Mutating a nanobody against a DUF1330 domain-containing protein

The target, a DUF1330 domain-containing protein from unclassified Paracoccaceae: MPILVLKGKINKPYDLWADEFDANDEMRSLKYGIKSRYRGHKVNDPTEVRVVMYAPSLEEFEYHLHTNSDLRALKNAASDDLIYCIAHAA

The starting nanobody, numbered sequentially rather than by an antibody scheme: QVQLVESGGGLVQPGGSLRLSCVDSRSISNIIGRNWYRQAPGKERELVAALYSSGKTRYADSVKGRFTISRDNAKNTVYLQMRDLKPEDTAVYYCNLLLEGGFTRLPWGQGTQVTVSS

Predicted complex (target, then binder):
Amino acid sequence: MPILVLKGKINKPYDLWADEFDANDEMRSLKYGIKSRYRGHKVNDPTEVRVVMYAPSLEEFEYHLHTNSDLRALKNAASDDLIYCIAHAA
Amino acid sequence: QVQLVESGGGLVQPGGSLRLSCVDSRSISNIIGRNWYRQAPGKERELVAALYSSGKTRYADSVKGRFTISRDNAKNTVYLQMRDLKPEDTAVYYCNLLLEGGFTRLPWGQGTQVTVSS
Repeated sequence: MPILVLKGKINKPYDLWADEFDANDEMRSLKYGIKSRYRGHKVNDPTEVRVVMYAPSLEEFEYHLHTNSDLRALKNAASDDLIYCIAHAA
Repeated sequence: QVQLVESGGGLVQPGGSLRLSCVDSRSISNIIGRNWYRQAPGKERELVAALYSSGKTRYADSVKGRFTISRDNAKNTVYLQMRDLKPEDTAVYYCNLLLEGGFTRLPWGQGTQVTVSS
């Protein structure tokens, strides 16, 4: 299962974005198998966020990210930048 | 230096057809998917079609039954055949690849404009 690194820009205060992101953690896990590992922002730019998440597959993640409105609404300020890291589960 | 080049867009009447093409200027070996996206003014880019290396295809609900994705590996070209076009299909269309082992896609190309209007 891939571990995905997302980088994006948000158009709202970081604390508000983070509250929304955290509030939807369970929904993302139950509906899509997406599990957040980290969320934060660039040291000198709280509008540039970083997310590390665990997903069942890159294909399914790409599909849901770009077709499902409840994922797109949460990330509507985030850029399209995606950094992909393959990790094997122990 | 890898660059995606989209073509085949244009102005078409409702109910018409277009075939979009996407050419990579050089071969890439770690492709797991070939995808078409579109972006209308003021909207986020959305995925409209995917062709995975497994042979599996996916389509957005709004285009199912009207759009068909295909490829020609000899020409490094992916196609999007669009039929029964509607005004809501008006957008700039982009292709991209789904890559494994690092960055998951290439930088976006300039896209190709599709306008559906009477």

All structures and binding effects described here are computed predictions, and none has been measured.

1. Might the Y52F/F103N design be expected to bind the target more poorly than the starting nanobody? No; it should bind better, and it becomes the current lead. Without its hydroxyl, the CDR2 ring at position 52 lies against target Glu60 as well as Glu59. In CDR3, Asn103 only grazes target Ile83 and Tyr84, much as the phenylalanine did. Binder Ser53 and Tyr59 gain backbone hydrogen bonds to target Glu59 and Tyr63 respectively, but neither mutation can be credited alone.

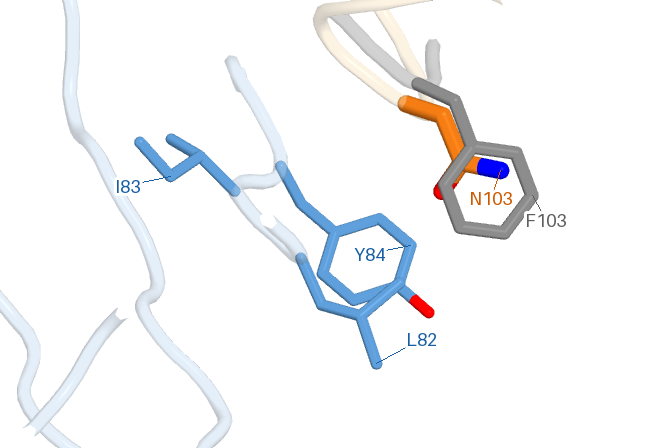
F103N near target Leu82, Ile83 and Tyr84, with the old side chain gray, the new one orange and target residues blue. Here and below, any dashes link polar atoms that lie close in one sampled model; a bond that most other predictions lack is treated as absent in the text.

2. Does L98I/G101S leave the predicted affinity of the current lead intact? No, it drops sharply, and no reliable bound arrangement emerges. In CDR3, Leu98 rests against target Glu59 and Glu62, while Gly101 has no lasting partner. Isoleucine branches closer to the backbone and may fit that helix poorly, though the serine could equally be responsible.

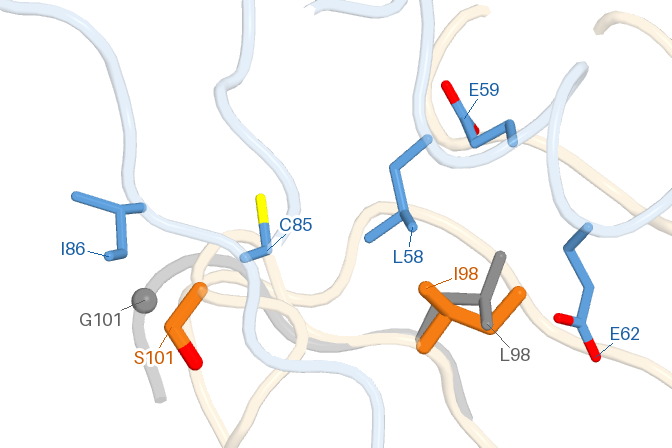
L98I/G101S overlaid on the current lead's pose, with target Leu58, Glu59, Glu62, Cys85 and Ile86.

3. Would R58L be a gain or a loss for predicted binding? A large loss. Arg58 in CDR2 forms a salt bridge with target Glu60 and leans on Tyr63. The mutant cannot be placed with confidence, plausibly because leucine has neither the charge nor the reach to serve both partners.

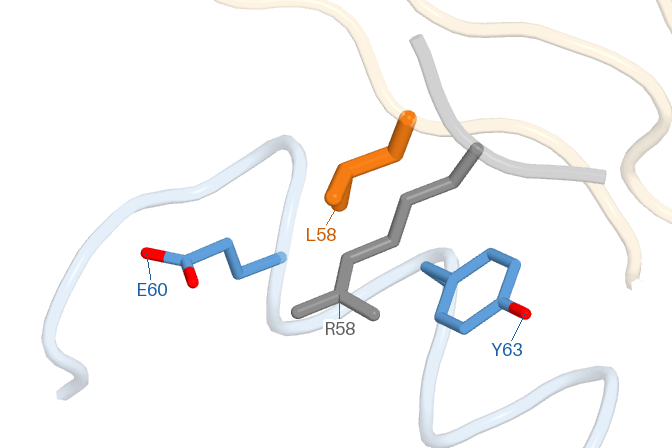
R58L beside target Glu60 and Tyr63.

4. Might G33T be expected to weaken binding? Yes, much poorer binding is expected. Gly33 in CDR1 just brushes target Glu59, and with threonine there the binding geometry becomes uncertain. There may be no room for a side chain, or the loop may need a backbone shape that glycine adopts easily.

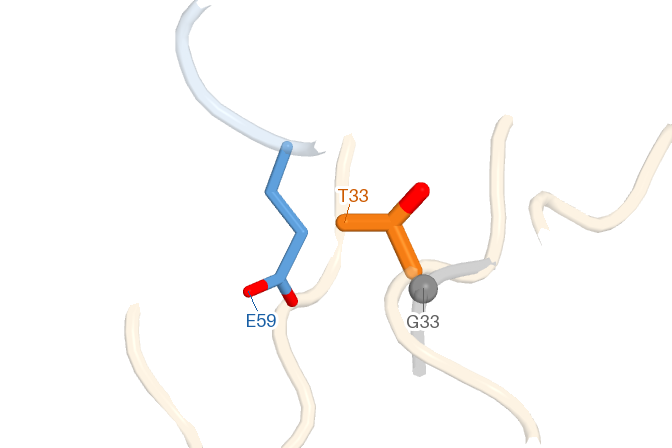
G33T superimposed on the current lead's pose, near target Glu59.

5. Does K56R/N103Y preserve the computed affinity? No, it drops. The current lead pairs Lys56 with target Glu60 and holds Asn103 lightly against target Ile83 and Tyr84. Arginine keeps the positive charge in a different shape, and tyrosine brings back a bulky ring. Without a dependable model of the complex, the cause stays unresolved.

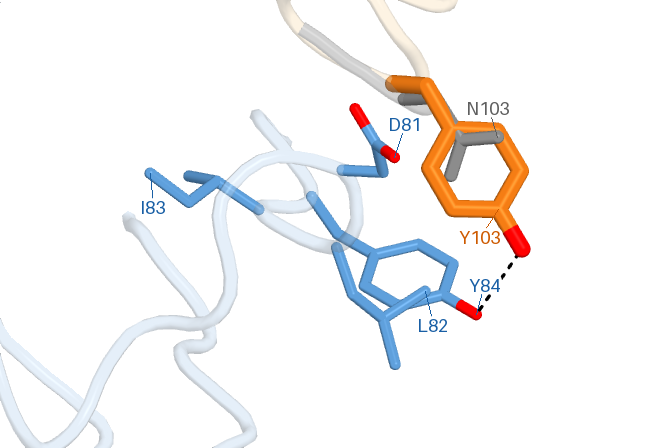
N103Y beside target Asp81, Leu82, Ile83 and Tyr84.

6. Would T104F be a gain or a loss for modelled binding? Neither one, so the current lead keeps Thr104. This CDR3 threonine contacts target Leu58 and Tyr84, whereas phenylalanine reaches Leu58, Phe61, Glu62 and Ile83 and makes a main-chain hydrogen bond with Ile83. The largely nonpolar patch seems to accommodate a ring, yet the added contacts bring no clear benefit.

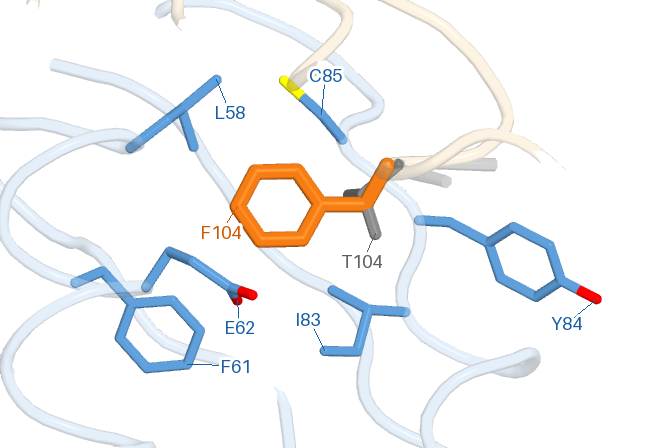
T104F among target Leu58, Phe61, Glu62, Ile83, Tyr84 and Cys85.

7. Might the L98Y/R105A design be expected to bind more poorly? Yes, far more poorly, and its position on the target is unclear. Alanine cannot make the salt bridge from binder Arg105 to target Asp81, and tyrosine may crowd target Glu59 and Glu62 where binder Leu98 fitted. Either change, or both, could account for the loss.

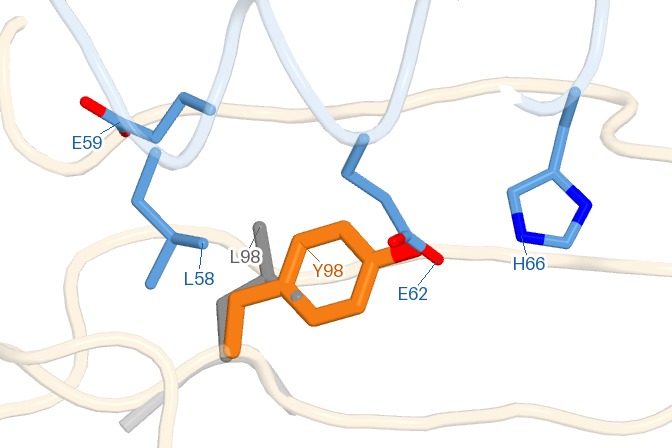
L98Y overlaid on the current lead's pose, with target Leu58, Glu59, Glu62 and His66.

8. Does predicted affinity survive G33R/G102Y? No, it falls steeply, leaving no trustworthy complex. Binder Gly33 skims target Glu59, and binder Gly102 skims the target stretch from Ile83 to Cys85. Arginine near a glutamate looks attractive, but large side chains may clash or reshape the loops at either glycine.

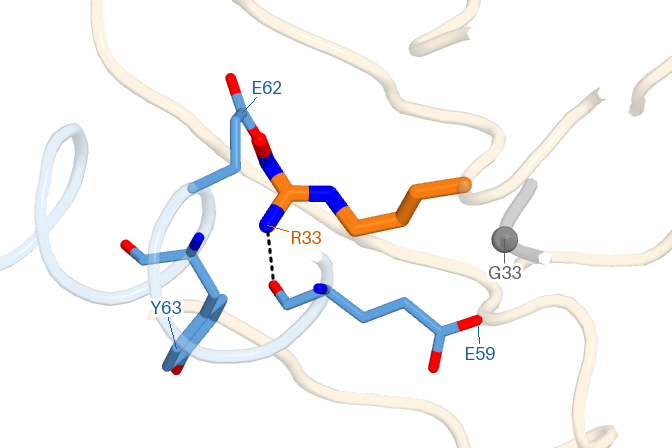
G33R near target Glu59, Glu62 and Tyr63.

9. Would G101A be a gain or a loss for computed binding? A large loss. Binder Gly101 has no persistent target contact, yet adding a methyl group leaves the nanobody without a convincing placement. The contacts do not explain this result.

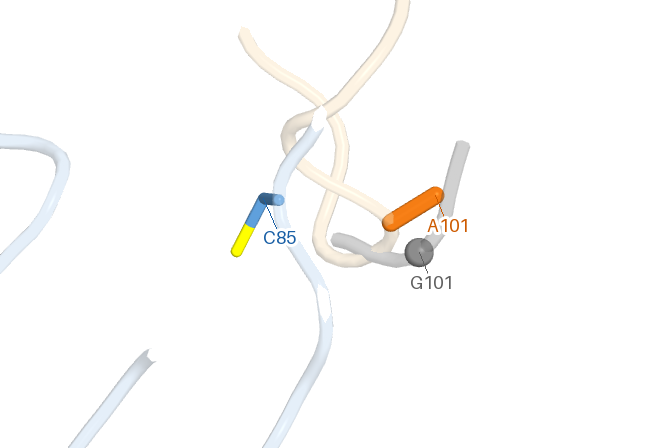
G101A superimposed on the current lead's pose, near target Cys85.

10. Might R105K be expected to weaken binding? No; this design should bind better, and it becomes the current lead. Binder Arg105 forms a salt bridge only with target Asp81, while Lys105 lies against both Glu62 and Asp81 and pairs with each. Lysine's compact charged tip probably fits better between the two carboxylates.

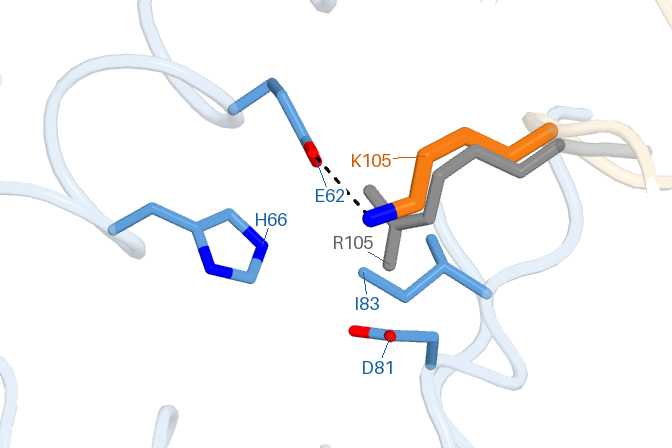
R105K with target Glu62, His66, Asp81 and Ile83.

11. Does G102V/T104Y leave the modelled affinity intact? No, it drops greatly. In the current lead, Gly102 and Thr104 make backbone-to-backbone hydrogen bonds with target Cys85 and Ile83 respectively. Both bonds disappear: Val102 merely grazes target Tyr84, and Tyr104 keeps target Leu58 while hydrogen bonding to Glu62. Losing the pairing between CDR3 and the target strand is the likely cost, whichever mutation causes it.

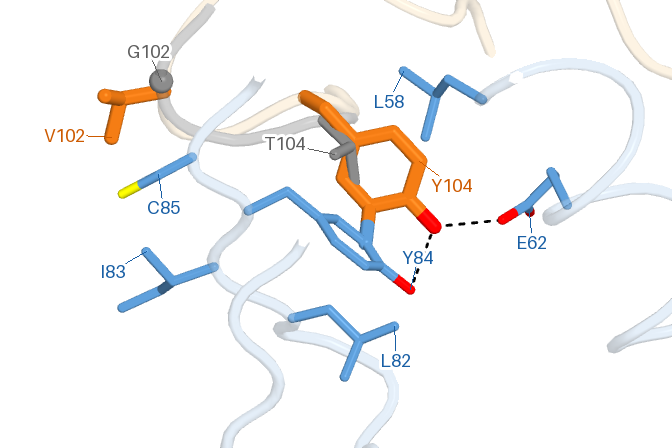
G102V/T104Y with target Leu58, Glu62 and Leu82 through Cys85.

12. Would T104R be a gain or a loss for predicted binding? A heavy loss, with no settled binding mode. Besides hydrogen bonding to the target backbone, binder Thr104 nestles among target Leu58, Ile83, Tyr84 and Cys85. A long, charged side chain is probably ill suited to these mostly hydrophobic surroundings.

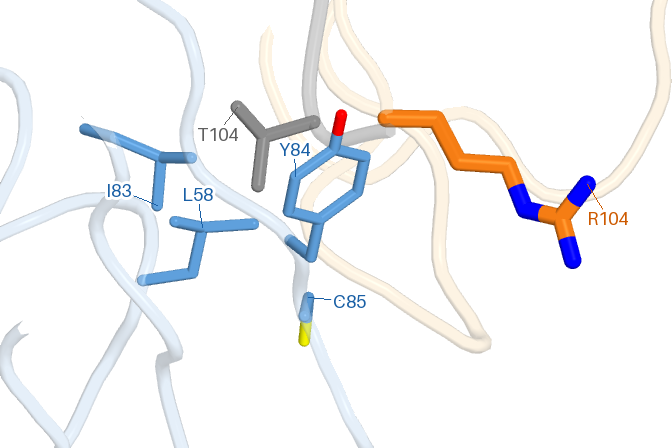
T104R overlaid on the current lead's pose, with target Leu58, Ile83, Tyr84 and Cys85.

13. Might the N35Y/F52Y design be expected to bind more poorly? Yes, far poorer binding is expected, and the complex cannot be modelled reliably. Asn35 in CDR1 lightly touches target Glu62, while binder Phe52 covers target Glu59 and Glu60. Since the starting nanobody accommodates Tyr52, crowding at position 35 is the likelier cause, though it is not tested alone.

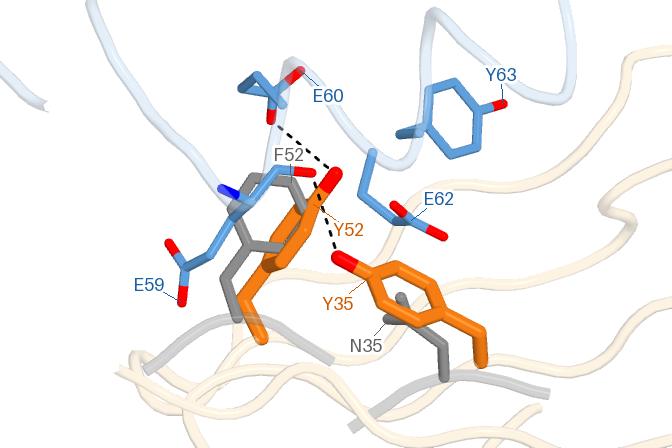
N35Y/F52Y near target Glu59, Glu60, Glu62 and Tyr63.

14. Does R58W preserve the predicted affinity? No, it falls sharply, and the bound orientation is uncertain. Tryptophan could in principle stack on target Tyr63, but it cannot replace the salt bridge from binder Arg58 to target Glu60. Together with R58L, this suggests that hydrophobic contact alone is insufficient here.

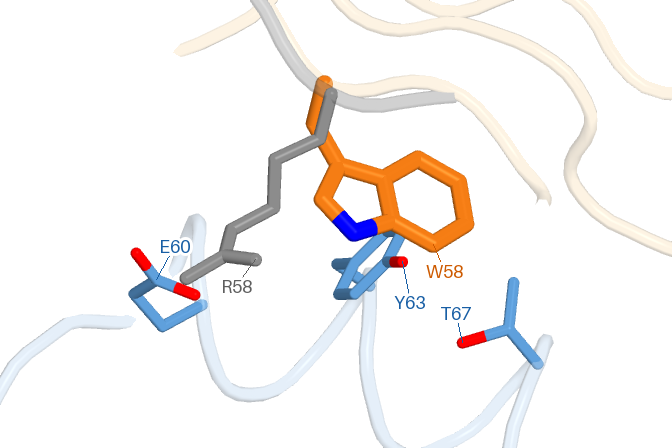
R58W superimposed on the current lead's pose, with target Glu60, Tyr63 and Thr67.

15. Would S53N/K56E be a gain or a loss for computed binding? Neither one, and the current lead stands. Binder Asn53 keeps the backbone hydrogen bond to target Glu59 but loses the one from the serine side chain. Binder Glu56 gives up the salt bridge to target Glu60. That bridge appears dispensable, perhaps because binder Arg58 still pairs with the same glutamate.

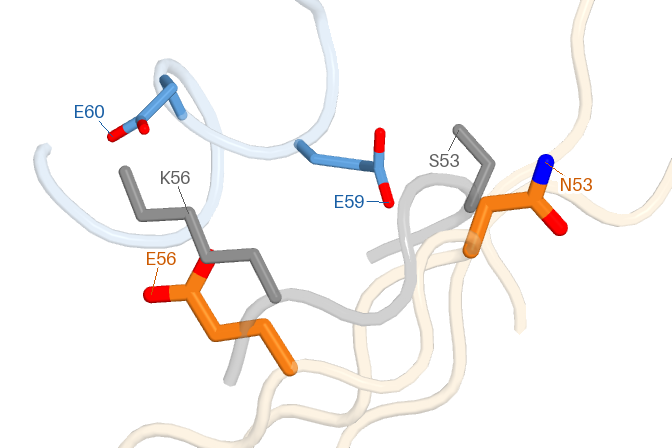
S53N/K56E beside target Glu59 and Glu60.

16. Might T104S be expected to weaken binding? Yes, by a wide margin. Binder Ser104 retains the hydrogen bonds to target Ile83 and still contacts Leu58, but no longer rests on Tyr84 or Cys85. Binder Arg58 also loses its packing against target Glu60. Threonine's methyl group seems to supply important nonpolar contact, consistent with the earlier tolerance of phenylalanine.

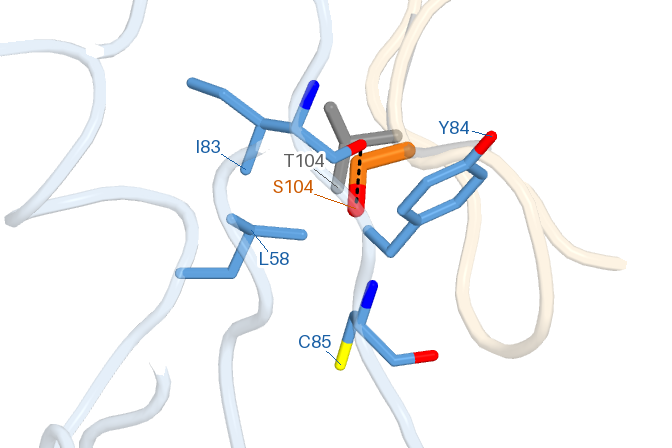
T104S with target Leu58, Ile83, Tyr84 and Cys85.

17. Does F52Y/G101M leave the predicted affinity unchanged? No, it actually increases, and both mutations are kept. Binder Gly101 only brushed target Cys85, whereas Met101 lies on Ala87 and His88, and binder Glu100 gains a backbone hydrogen bond to His88. Some helix contacts go, including those from binder position 52 to target Glu60 and from binder Leu47 to target Thr67. The longer contact along the strand may outweigh these losses, and methionine has a reach that alanine lacks, but neither mutation is isolated.

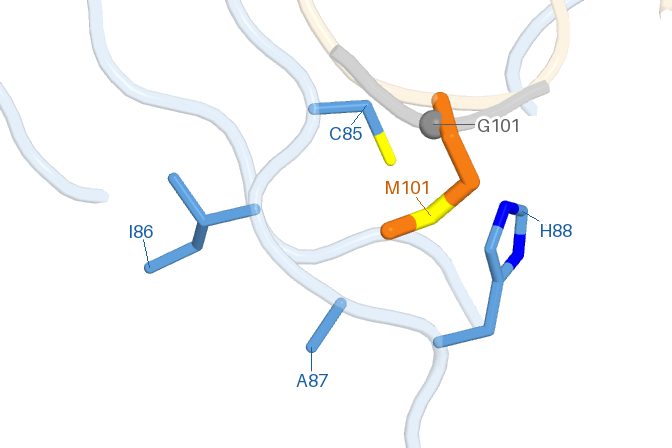
G101M alongside target Cys85, Ile86, Ala87 and His88.

Design 17 is the best overall and is predicted to bind far better than the starting nanobody. With position 52 back to tyrosine, its net mutations are G101M/F103N/R105K.

Its sequence: QVQLVESGGGLVQPGGSLRLSCVDSRSISNIIGRNWYRQAPGKERELVAALYSSGKTRYADSVKGRFTISRDNAKNTVYLQMRDLKPEDTAVYYCNLLLEMGNTKLPWGQGTQVTVSS

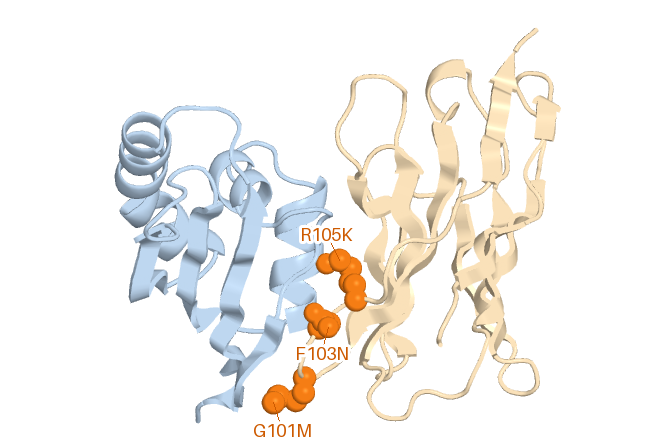
The final complex, with the target pale blue, the binder pale orange and the side chains that differ from the start as orange spheres.

The predictions favor a binder that engages both the target's acidic helix and its strand from Tyr84 to His88. On the helix, they favor arginine at binder position 58, against target Glu60 and Tyr63, and lysine at 105, between target Glu62 and Asp81. The charge at binder position 56 seems less important. Binder Leu98 and either phenylalanine or tyrosine at 52 supply packing. Framework residues Tyr37, Glu44, Arg45 and Leu47 add contacts whose importance is untested.

Along the strand, the predictions favor binder Gly102 and Thr104 for backbone pairing, with the threonine also providing nonpolar contact. Met101 and Asn103 fit beside them, though each arrives with a second mutation. The predictions argue against hydrophobic replacements for binder Arg58, serine or arginine at 104, alanine at 101 and a side chain at 33. On the weaker evidence of paired mutations, they also discourage replacing binder Leu98 or adding bulk at 35 and 102.